Variants of a minibinder against an anti-sigma factor

Our target was an anti-sigma factor, or possibly one domain of it, with this sequence: MKYTSLSPYIILRKMLDKINNASSKGVEFDLTLKDVHDLFNKGNGLCAYSGEEFKNAPDITIERINPLKGYVRGNVCLVRANANCAKAHVDTLMHSDLVDLKTKERILKLSLKMVRQEIKDKAIEEERRIENDATRTSRLAEMTKAMRGLK

The minibinder started from this sequence: MSEKQKERFIRNGTQFGEMIRAAGIEDPAEFDRLIQRFLDLIRNHIPGEPEFVDALERRIREVAQ

Backbone model:
């Protein structure tokens, strides 16, 4: 199988950046080129968080899923740079000493419930918008037909 | 440089060689460029280990053939 979309050079560059990051944060790094190559292929070249295609090599980031663990098999994924920035807010919560793990769990459960409700609300808004557009189109068709009939 | 770091670079170099071999690169100039770009990243990361990098290059070229 030909390696066509993520070269070993790019993989090593990203790994070296994360080896430095892991050292400064006191977490382990135990990934290989093959580990990262296999992650890219398993993900079909898509961001693990958003499902979007990567724009280019700088847009690909090796992300720790649990920021309290290291860069190891089972705890990493490949994500777009913007999705990594958004997830950093969750990582900040996980690192916080202000609250215990039970409180972090409650915050995350409530946040998930909130997002699920927003998804439902947006689907309702879209359905209503589609219905309004169809009604408007029907009214325009009826008015056009009526105008012809006045001739 | 720690023994764990050396082992990591040897594994990565071997895997890089295997990936180059699998790519089936026929142009000797392209082959050499890829190997040197890879080694330049390593040299920049461990600049005080030129003998290790030289040994790693020999290993990579052996695997990539």
């Amino acid at each position: 199988m030909k390696y066509t979309s993520l070269s070993p050079y790019i993989i090593l560059r990203k790994m070296l950046d994360k080896i430095n990051n892991a050292s400064s944060k006191g977490v382990e790094f135990d990934l290989t080129l093959k580990d990262v190559h296999d992650l890219f292929n398993k993900g079909n070249g898509l961001c693990a968080y958003s499902g979007e295609e990567f724009k280019n090599a700088p847009d690909i980031t090796i992300e720790r899923i649990n920021p309290l663990k290291g860069y190891v098999r089972g705890n990493v994924c490949l994500v777009r740079a913007n999705a990594n920035c958004a997830k950093a807010h969750v990582d900040t919560l996980m690192h916080s000493d202000l609250v215990d793990l039970k409180t972090k769990e409650r915050i995350l459960k409530l946040s998930l419930k909130m997002v699920r409700q927003e998804i439902k609300d947006k689907a309702i808004e879209e359905e209503r918008r589609i219905e309004n557009d169809a009604t408007r189109t029907s009214r325009l068709a009826e008015m056009t037909k009526a105008m012809r009939g006045l001739k | 440089m720690s023994e764990k770091q050396k082992e990591r670079f040897i594994r990565n170099g071997t895997q890089f060689g295997e990936m180059i071999r699998a790519a089936g690169i026929e142009d000797p100039a392209e082959f050499d460029r890829l190997i040197q770009r890879f080694l330049d990243l390593i040299r920049n990361h461990i600049p005080g280990e030129p003998e290790f990098v030289d040994a790693l290059e020999r290993r990579i070229r052996e695997v990539a053939q």

All the structures and changes in binding that follow came from computation, and none was measured.

The first design carried M19→V, in the binder's first helix, where methionine rested against target residues P8, L33 and H37. This edit was predicted to weaken binding greatly. The variant could not be placed reliably on the target, so we had no new contacts to read. Valine is also hydrophobic, but it is short and less comfortable in a helix, and it probably could not reach across to this patch.

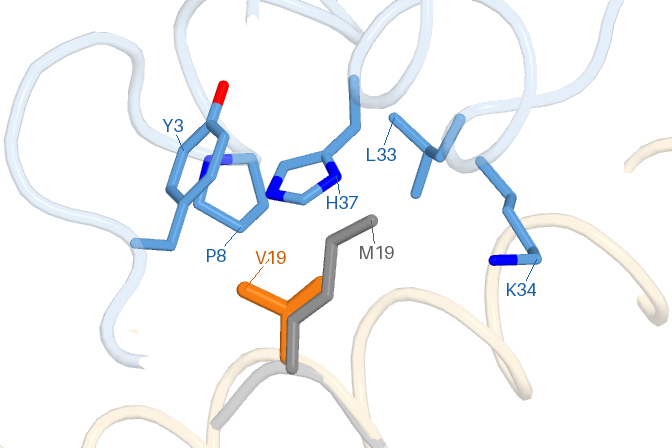
M19→V overlaid on the parent's pose, with the old side chain in gray, the new one in orange, and target residues Y3, P8, L33, K34 and H37 in blue. The close-ups each come from a single predicted structure, whose polar contacts are dashed; the description keeps to bonds found in a majority of the models.

The starting design thus remained the parent, meaning the best so far and the base for the next edit. In its second helix came R37→Y, replacing an arginine that lay against the target's Y9. Predicted affinity was far lower, and no dependable arrangement of the two chains emerged. Two tyrosines can stack, but a rigid ring may have suited this spot less than a flexible, charged side chain did.

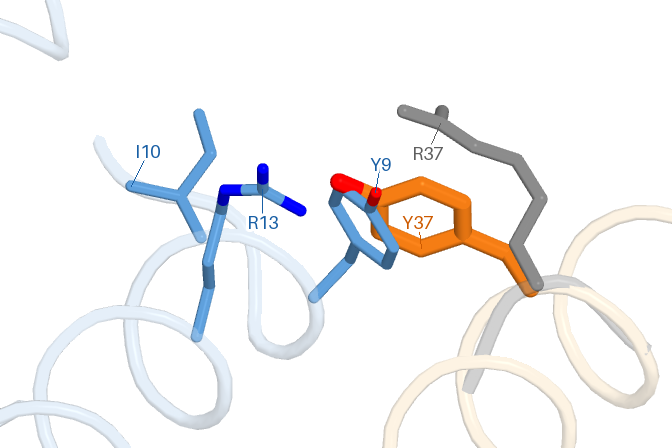
R37→Y superimposed on the parent's pose, near target residues Y9, I10 and R13.

Back in the first helix, N12→E changed an asparagine that touched the target's L33 and hydrogen-bonded to its backbone. The result was a much poorer predicted binder, with an uncertain position on the target. Asparagine's amide can both donate and accept hydrogen bonds, whereas glutamate's carboxylate only accepts them. That difference, along with the extra length and charge, could have spoiled a close fit to the backbone.

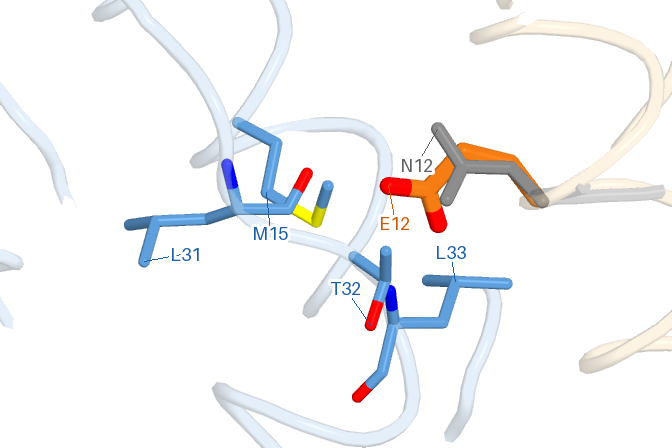
N12→E laid over the parent's pose, beside the target's M15, L31, T32 and L33.

The next design had H45→R, in the second helix, where histidine leaned on the target's L16. The modelled interaction got much weaker, leaving no trustworthy picture of the complex. A long, positively charged side chain was plausibly a poor substitute for a compact ring beside leucine.

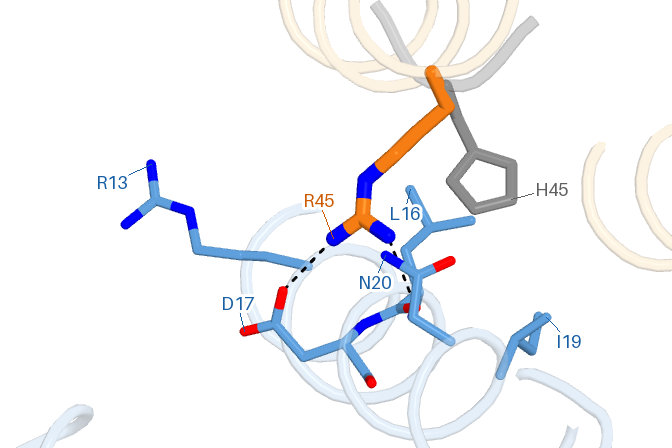
H45→R with target residues R13, L16, D17, I19 and N20.

On the same helix, F38→L replaced a phenylalanine in contact with two target leucines, L12 and L33. This was expected to reduce affinity, though less severely than the earlier edits. Where the binder would sit was unclear. Since leucine kept the position hydrophobic, the loss suggested that the size or flat shape of the ring mattered too.

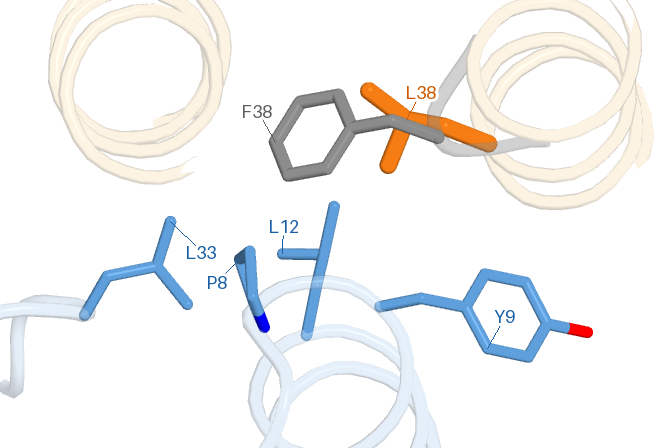
F38→L among the target's P8, Y9, L12 and L33.

With R37→L we returned to the binder arginine next to the target's Y9. This design was a far poorer predicted binder, and its contacts could not be assigned with confidence. Leucine and tyrosine had both put a largely nonpolar group in place of a charged one, so perhaps this position needed a side chain that was comfortable in water.

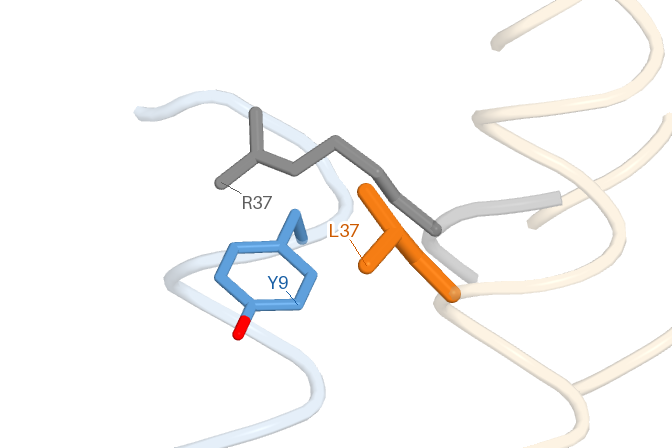
R37→L beside the target's Y9.

Then came R37→E, which reversed the charge of that same neighbor of the target's Y9. The edit was predicted to strengthen binding, and this design became the parent. Glutamate still lay against Y9, and the binder's F38 picked up a contact with the target's P8. Keeping a flexible, charged side chain may have been useful, and a negative one might be more welcome near the target's R13. No salt bridge appeared there, however, so the contacts did not fully explain the gain.

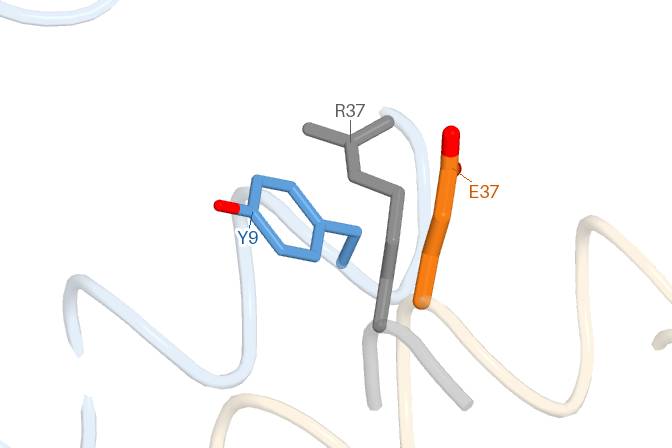
R37→E beside the target's Y9.

With E37 carried forward, L41→V shortened a second-helix leucine that touched target residues Y9, L12 and R13. Predicted affinity fell sharply, and the binder had no well-defined place on the target. Valine is only one carbon smaller, but it branches right next to the backbone, so it probably could not fill the space that leucine had occupied.

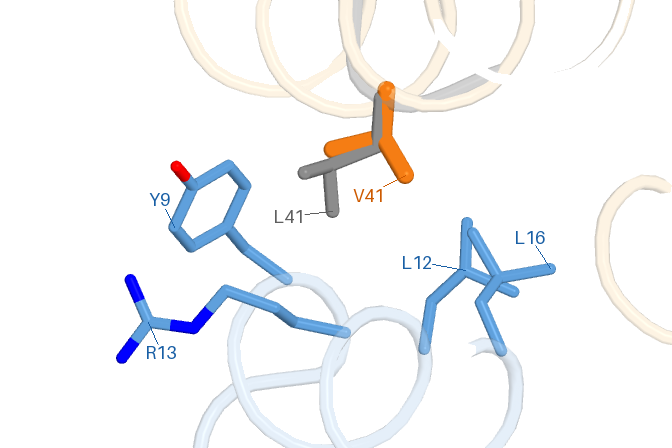
L41→V overlaid on the parent's pose, with target residues Y9, L12, R13 and L16.

In the first helix, F9→V exchanged a phenylalanine that sat against the target's L16. The modelled interaction became far weaker than the parent's, with no reliable geometry to inspect. The likely reason was that a small side chain could not cover L16 as the broad ring had.

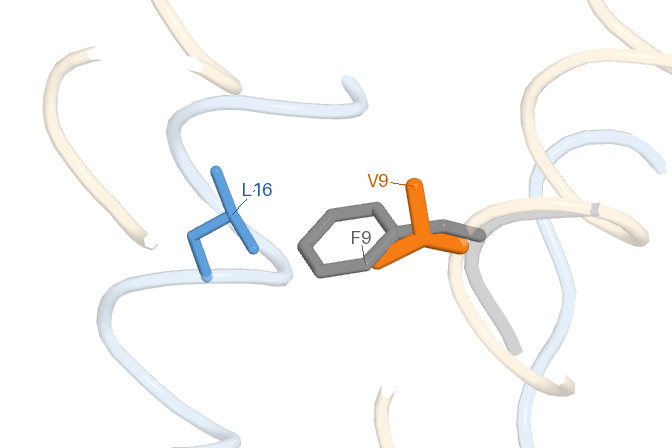
F9→V next to the target's L16.

The design with M19→E put a negative charge where the binder's methionine met the target's P8, L33 and H37. It was expected to reduce affinity substantially. The binder shifted on the target, and glutamate kept only the contact with P8. Elsewhere, the binder's R11 lost touch with the target's T32, its Q15 lost a hydrogen bond to that same threonine, and its F38 came away from the target's P8. A carboxylate seemed ill suited to this mostly nonpolar patch, and the disturbance spread well beyond the edited residue.

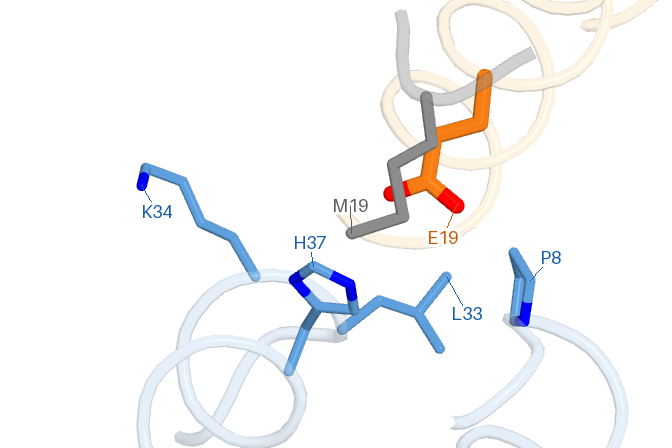
M19→E with target residues P8, L33, K34 and H37.

F38→Y added a hydroxyl to the second-helix ring that, in this parent, touched the target's P8, L12 and L33. The design was a poorer predicted binder. Tyrosine held on to both leucines but lost the proline. The polar hydroxyl may have been awkward to house in these greasy surroundings, nudging the ring away from P8.

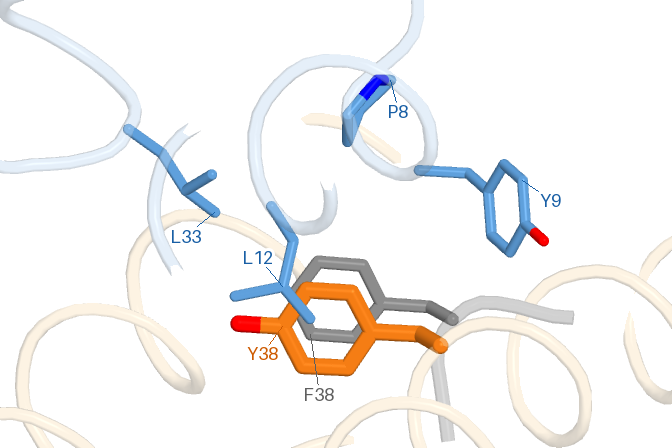
F38→Y among the target's P8, Y9, L12 and L33.

Further along that helix, H45→V placed a small hydrophobic residue where histidine met the target's L16. Binding was predicted to weaken a great deal, and the way the chains would meet was left unresolved. Valine might seem a natural partner for leucine, but it probably lacked the reach, flat face or polarity that histidine supplied.

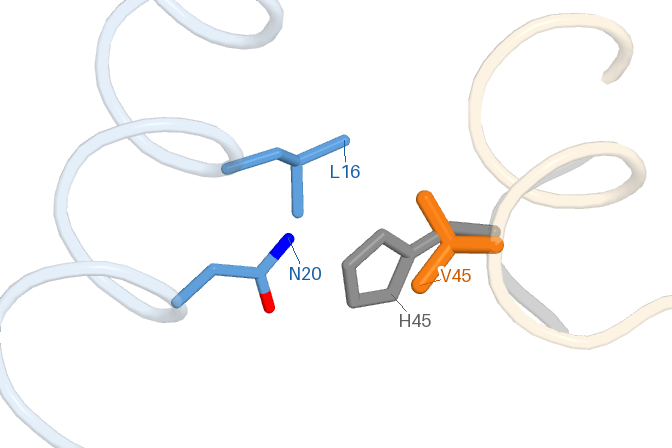
H45→V superimposed on the parent's pose, near the target's L16 and N20.

Next, I42→Y changed a second-helix isoleucine that rested on the target's L12. Predicted affinity was much lower, and no convincing bound structure came out. The binder's F38 and L41 also gathered around that target leucine, so there may have been too little room for a large ring with a polar tip.

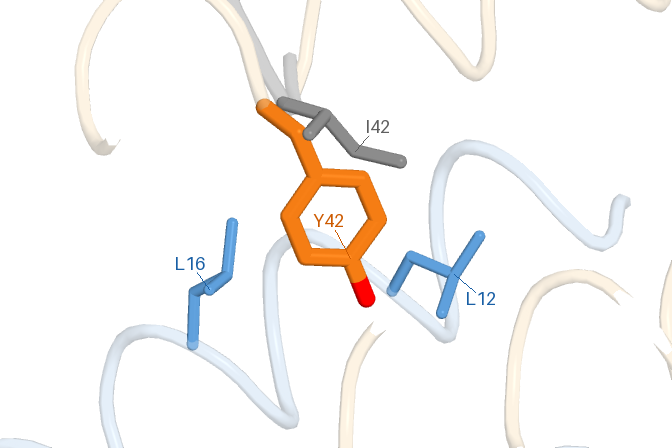
I42→Y beside the target's L12 and L16.

M19→W brought tryptophan into the first helix, in place of the methionine touching the target's P8, L33 and H37. The modelled interaction got stronger, and the design carrying both W19 and E37 became the parent. In this structure tryptophan's only clear partner was P8, so the contacts alone did not account for the improvement. Aromatic rings often sit well against proline, and a broad nonpolar face could have offered what neither short valine nor charged glutamate did.

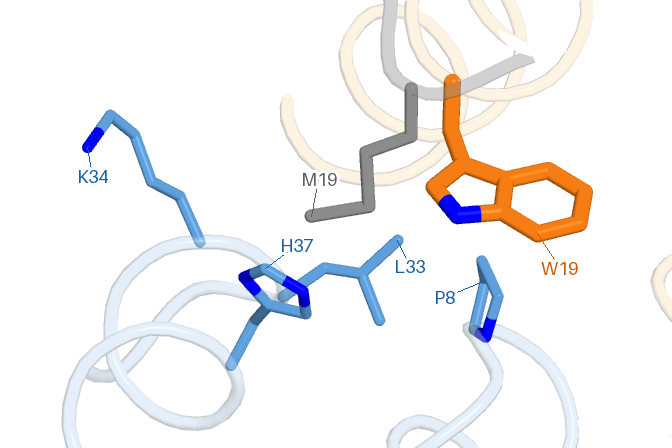
M19→W with target residues P8, L33, K34 and H37.

On that parent, H45→Y swapped one ring for another at the second-helix contact with the target's L16. The edit was expected to reduce affinity heavily, and the binder's placement was too doubtful to interpret. Aromatic character alone was apparently not enough. Taken with arginine and valine, tyrosine suggested that histidine's particular mix of modest size and polarity suited this site.

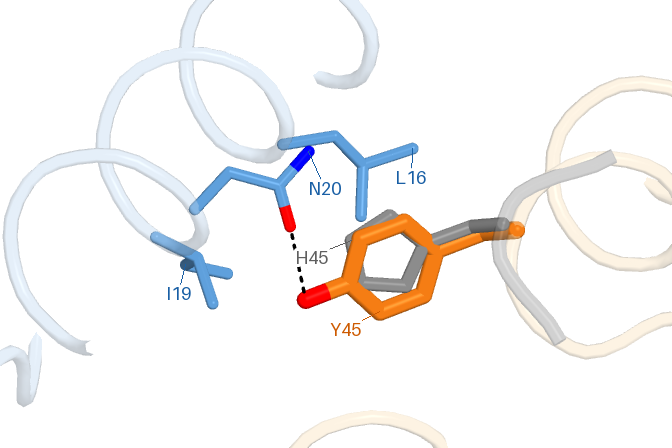
H45→Y near the target's L16, I19 and N20.

Another design carried F38→K, replacing the binder ring that lay among the target's P8, L12 and L33. It was a much poorer predicted binder and yielded no credible complex. Burying lysine's charge among those residues would probably be costly. The loss was larger in degree than those seen with leucine or tyrosine, each of which preserved more of phenylalanine's character.

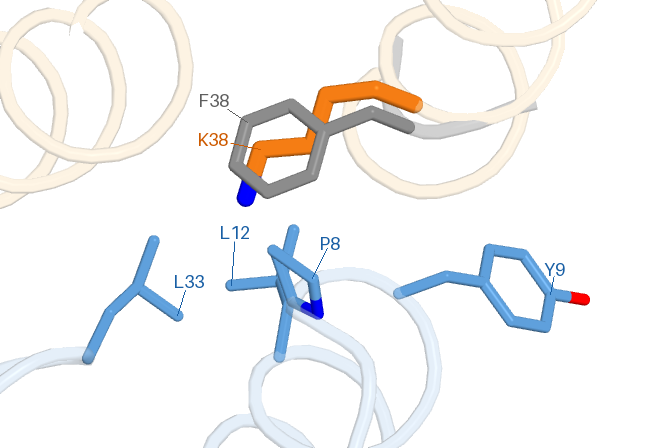
F38→K laid over the parent's pose, with target residues P8, Y9, L12 and L33.

In the first helix, W19→K exchanged the tryptophan resting on the target's P8 for lysine. The modelled interaction weakened markedly, and lysine's contacts could not be established. With both glutamate and lysine faring badly at this position, the patch appeared to favor a sizeable nonpolar surface over a charge of either sign.

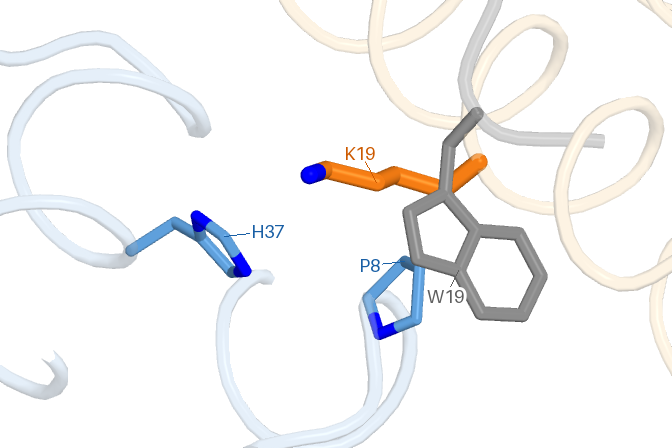
W19→K beside the target's P8 and H37.

Nearer the start of that helix came R8→W. This arginine had hydrogen-bonded to the backbone of the target's F29 in the starting design, and in the current parent it touched the target's I19. The edit was expected to enhance affinity, and it was kept. Tryptophan nestled against target residues L12, M15, L16, I19 and F29, and made a hydrogen bond to the backbone of L31. The binder's K4 also gained a salt bridge with the target's E28, while its N12 came into contact with the target's T32. The indole probably suited this site in two ways, filling a hydrophobic hollow with its rings and offering its NH to the backbone.

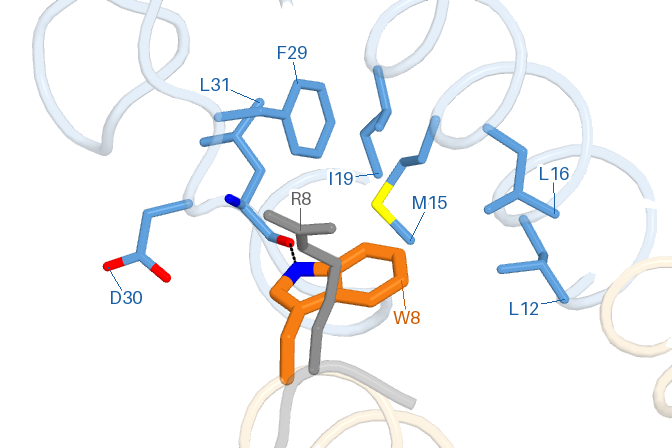
R8→W with target residues L12, M15, L16, I19, F29, D30 and L31.

That design, combining R37→E, M19→W and R8→W, was the best overall and a far better predicted binder than the start. Its interface was modelled with confidence, and in it W19 touched the target's S7 and H37 as well as P8.

Its sequence was: MSEKQKEWFIRNGTQFGEWIRAAGIEDPAEFDRLIQEFLDLIRNHIPGEPEFVDALERRIREVAQ

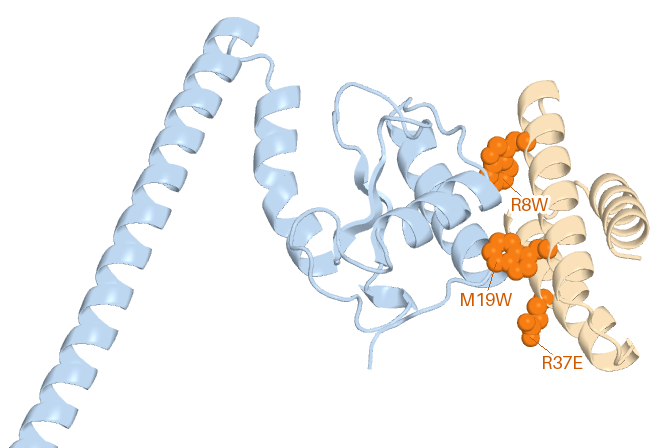
The whole final complex, with the target in pale blue, the binder in pale orange, and the side chains that differ from the start as orange spheres.

So what did this target want from a binder? The predictions favored two helices presenting well-fitted hydrophobic side chains to the target's P8, L12, L16 and L33. On the binder's first helix, that meant tryptophan at position 8 for the hydrophobic hollow, phenylalanine at 9, and a large nonpolar residue at 19, with tryptophan the best of those tried. On the second helix, it meant keeping F38, L41 and I42 around the target's L12, with the compact H45 against its L16.

Among the binder's polar positions, the predictions favored asparagine at 12, bonded to the target's backbone, and glutamate at 37, beside the target's Y9. The binder's K4 and R11 supplied salt bridges, Q15 supplied hydrogen bonds, and F16 lay against the target's P8, although none of these four was varied.

The things to avoid, by these predictions, were valine at binder positions 9, 19, 41 or 45, a charge at 19 or 38, glutamate at 12, arginine at 45, leucine or tyrosine at 37 or 38, and tyrosine at 42 or 45. Extra bulk was favored only at positions 8 and 19, where the target seemed to have both the room and the nonpolar surface to receive it.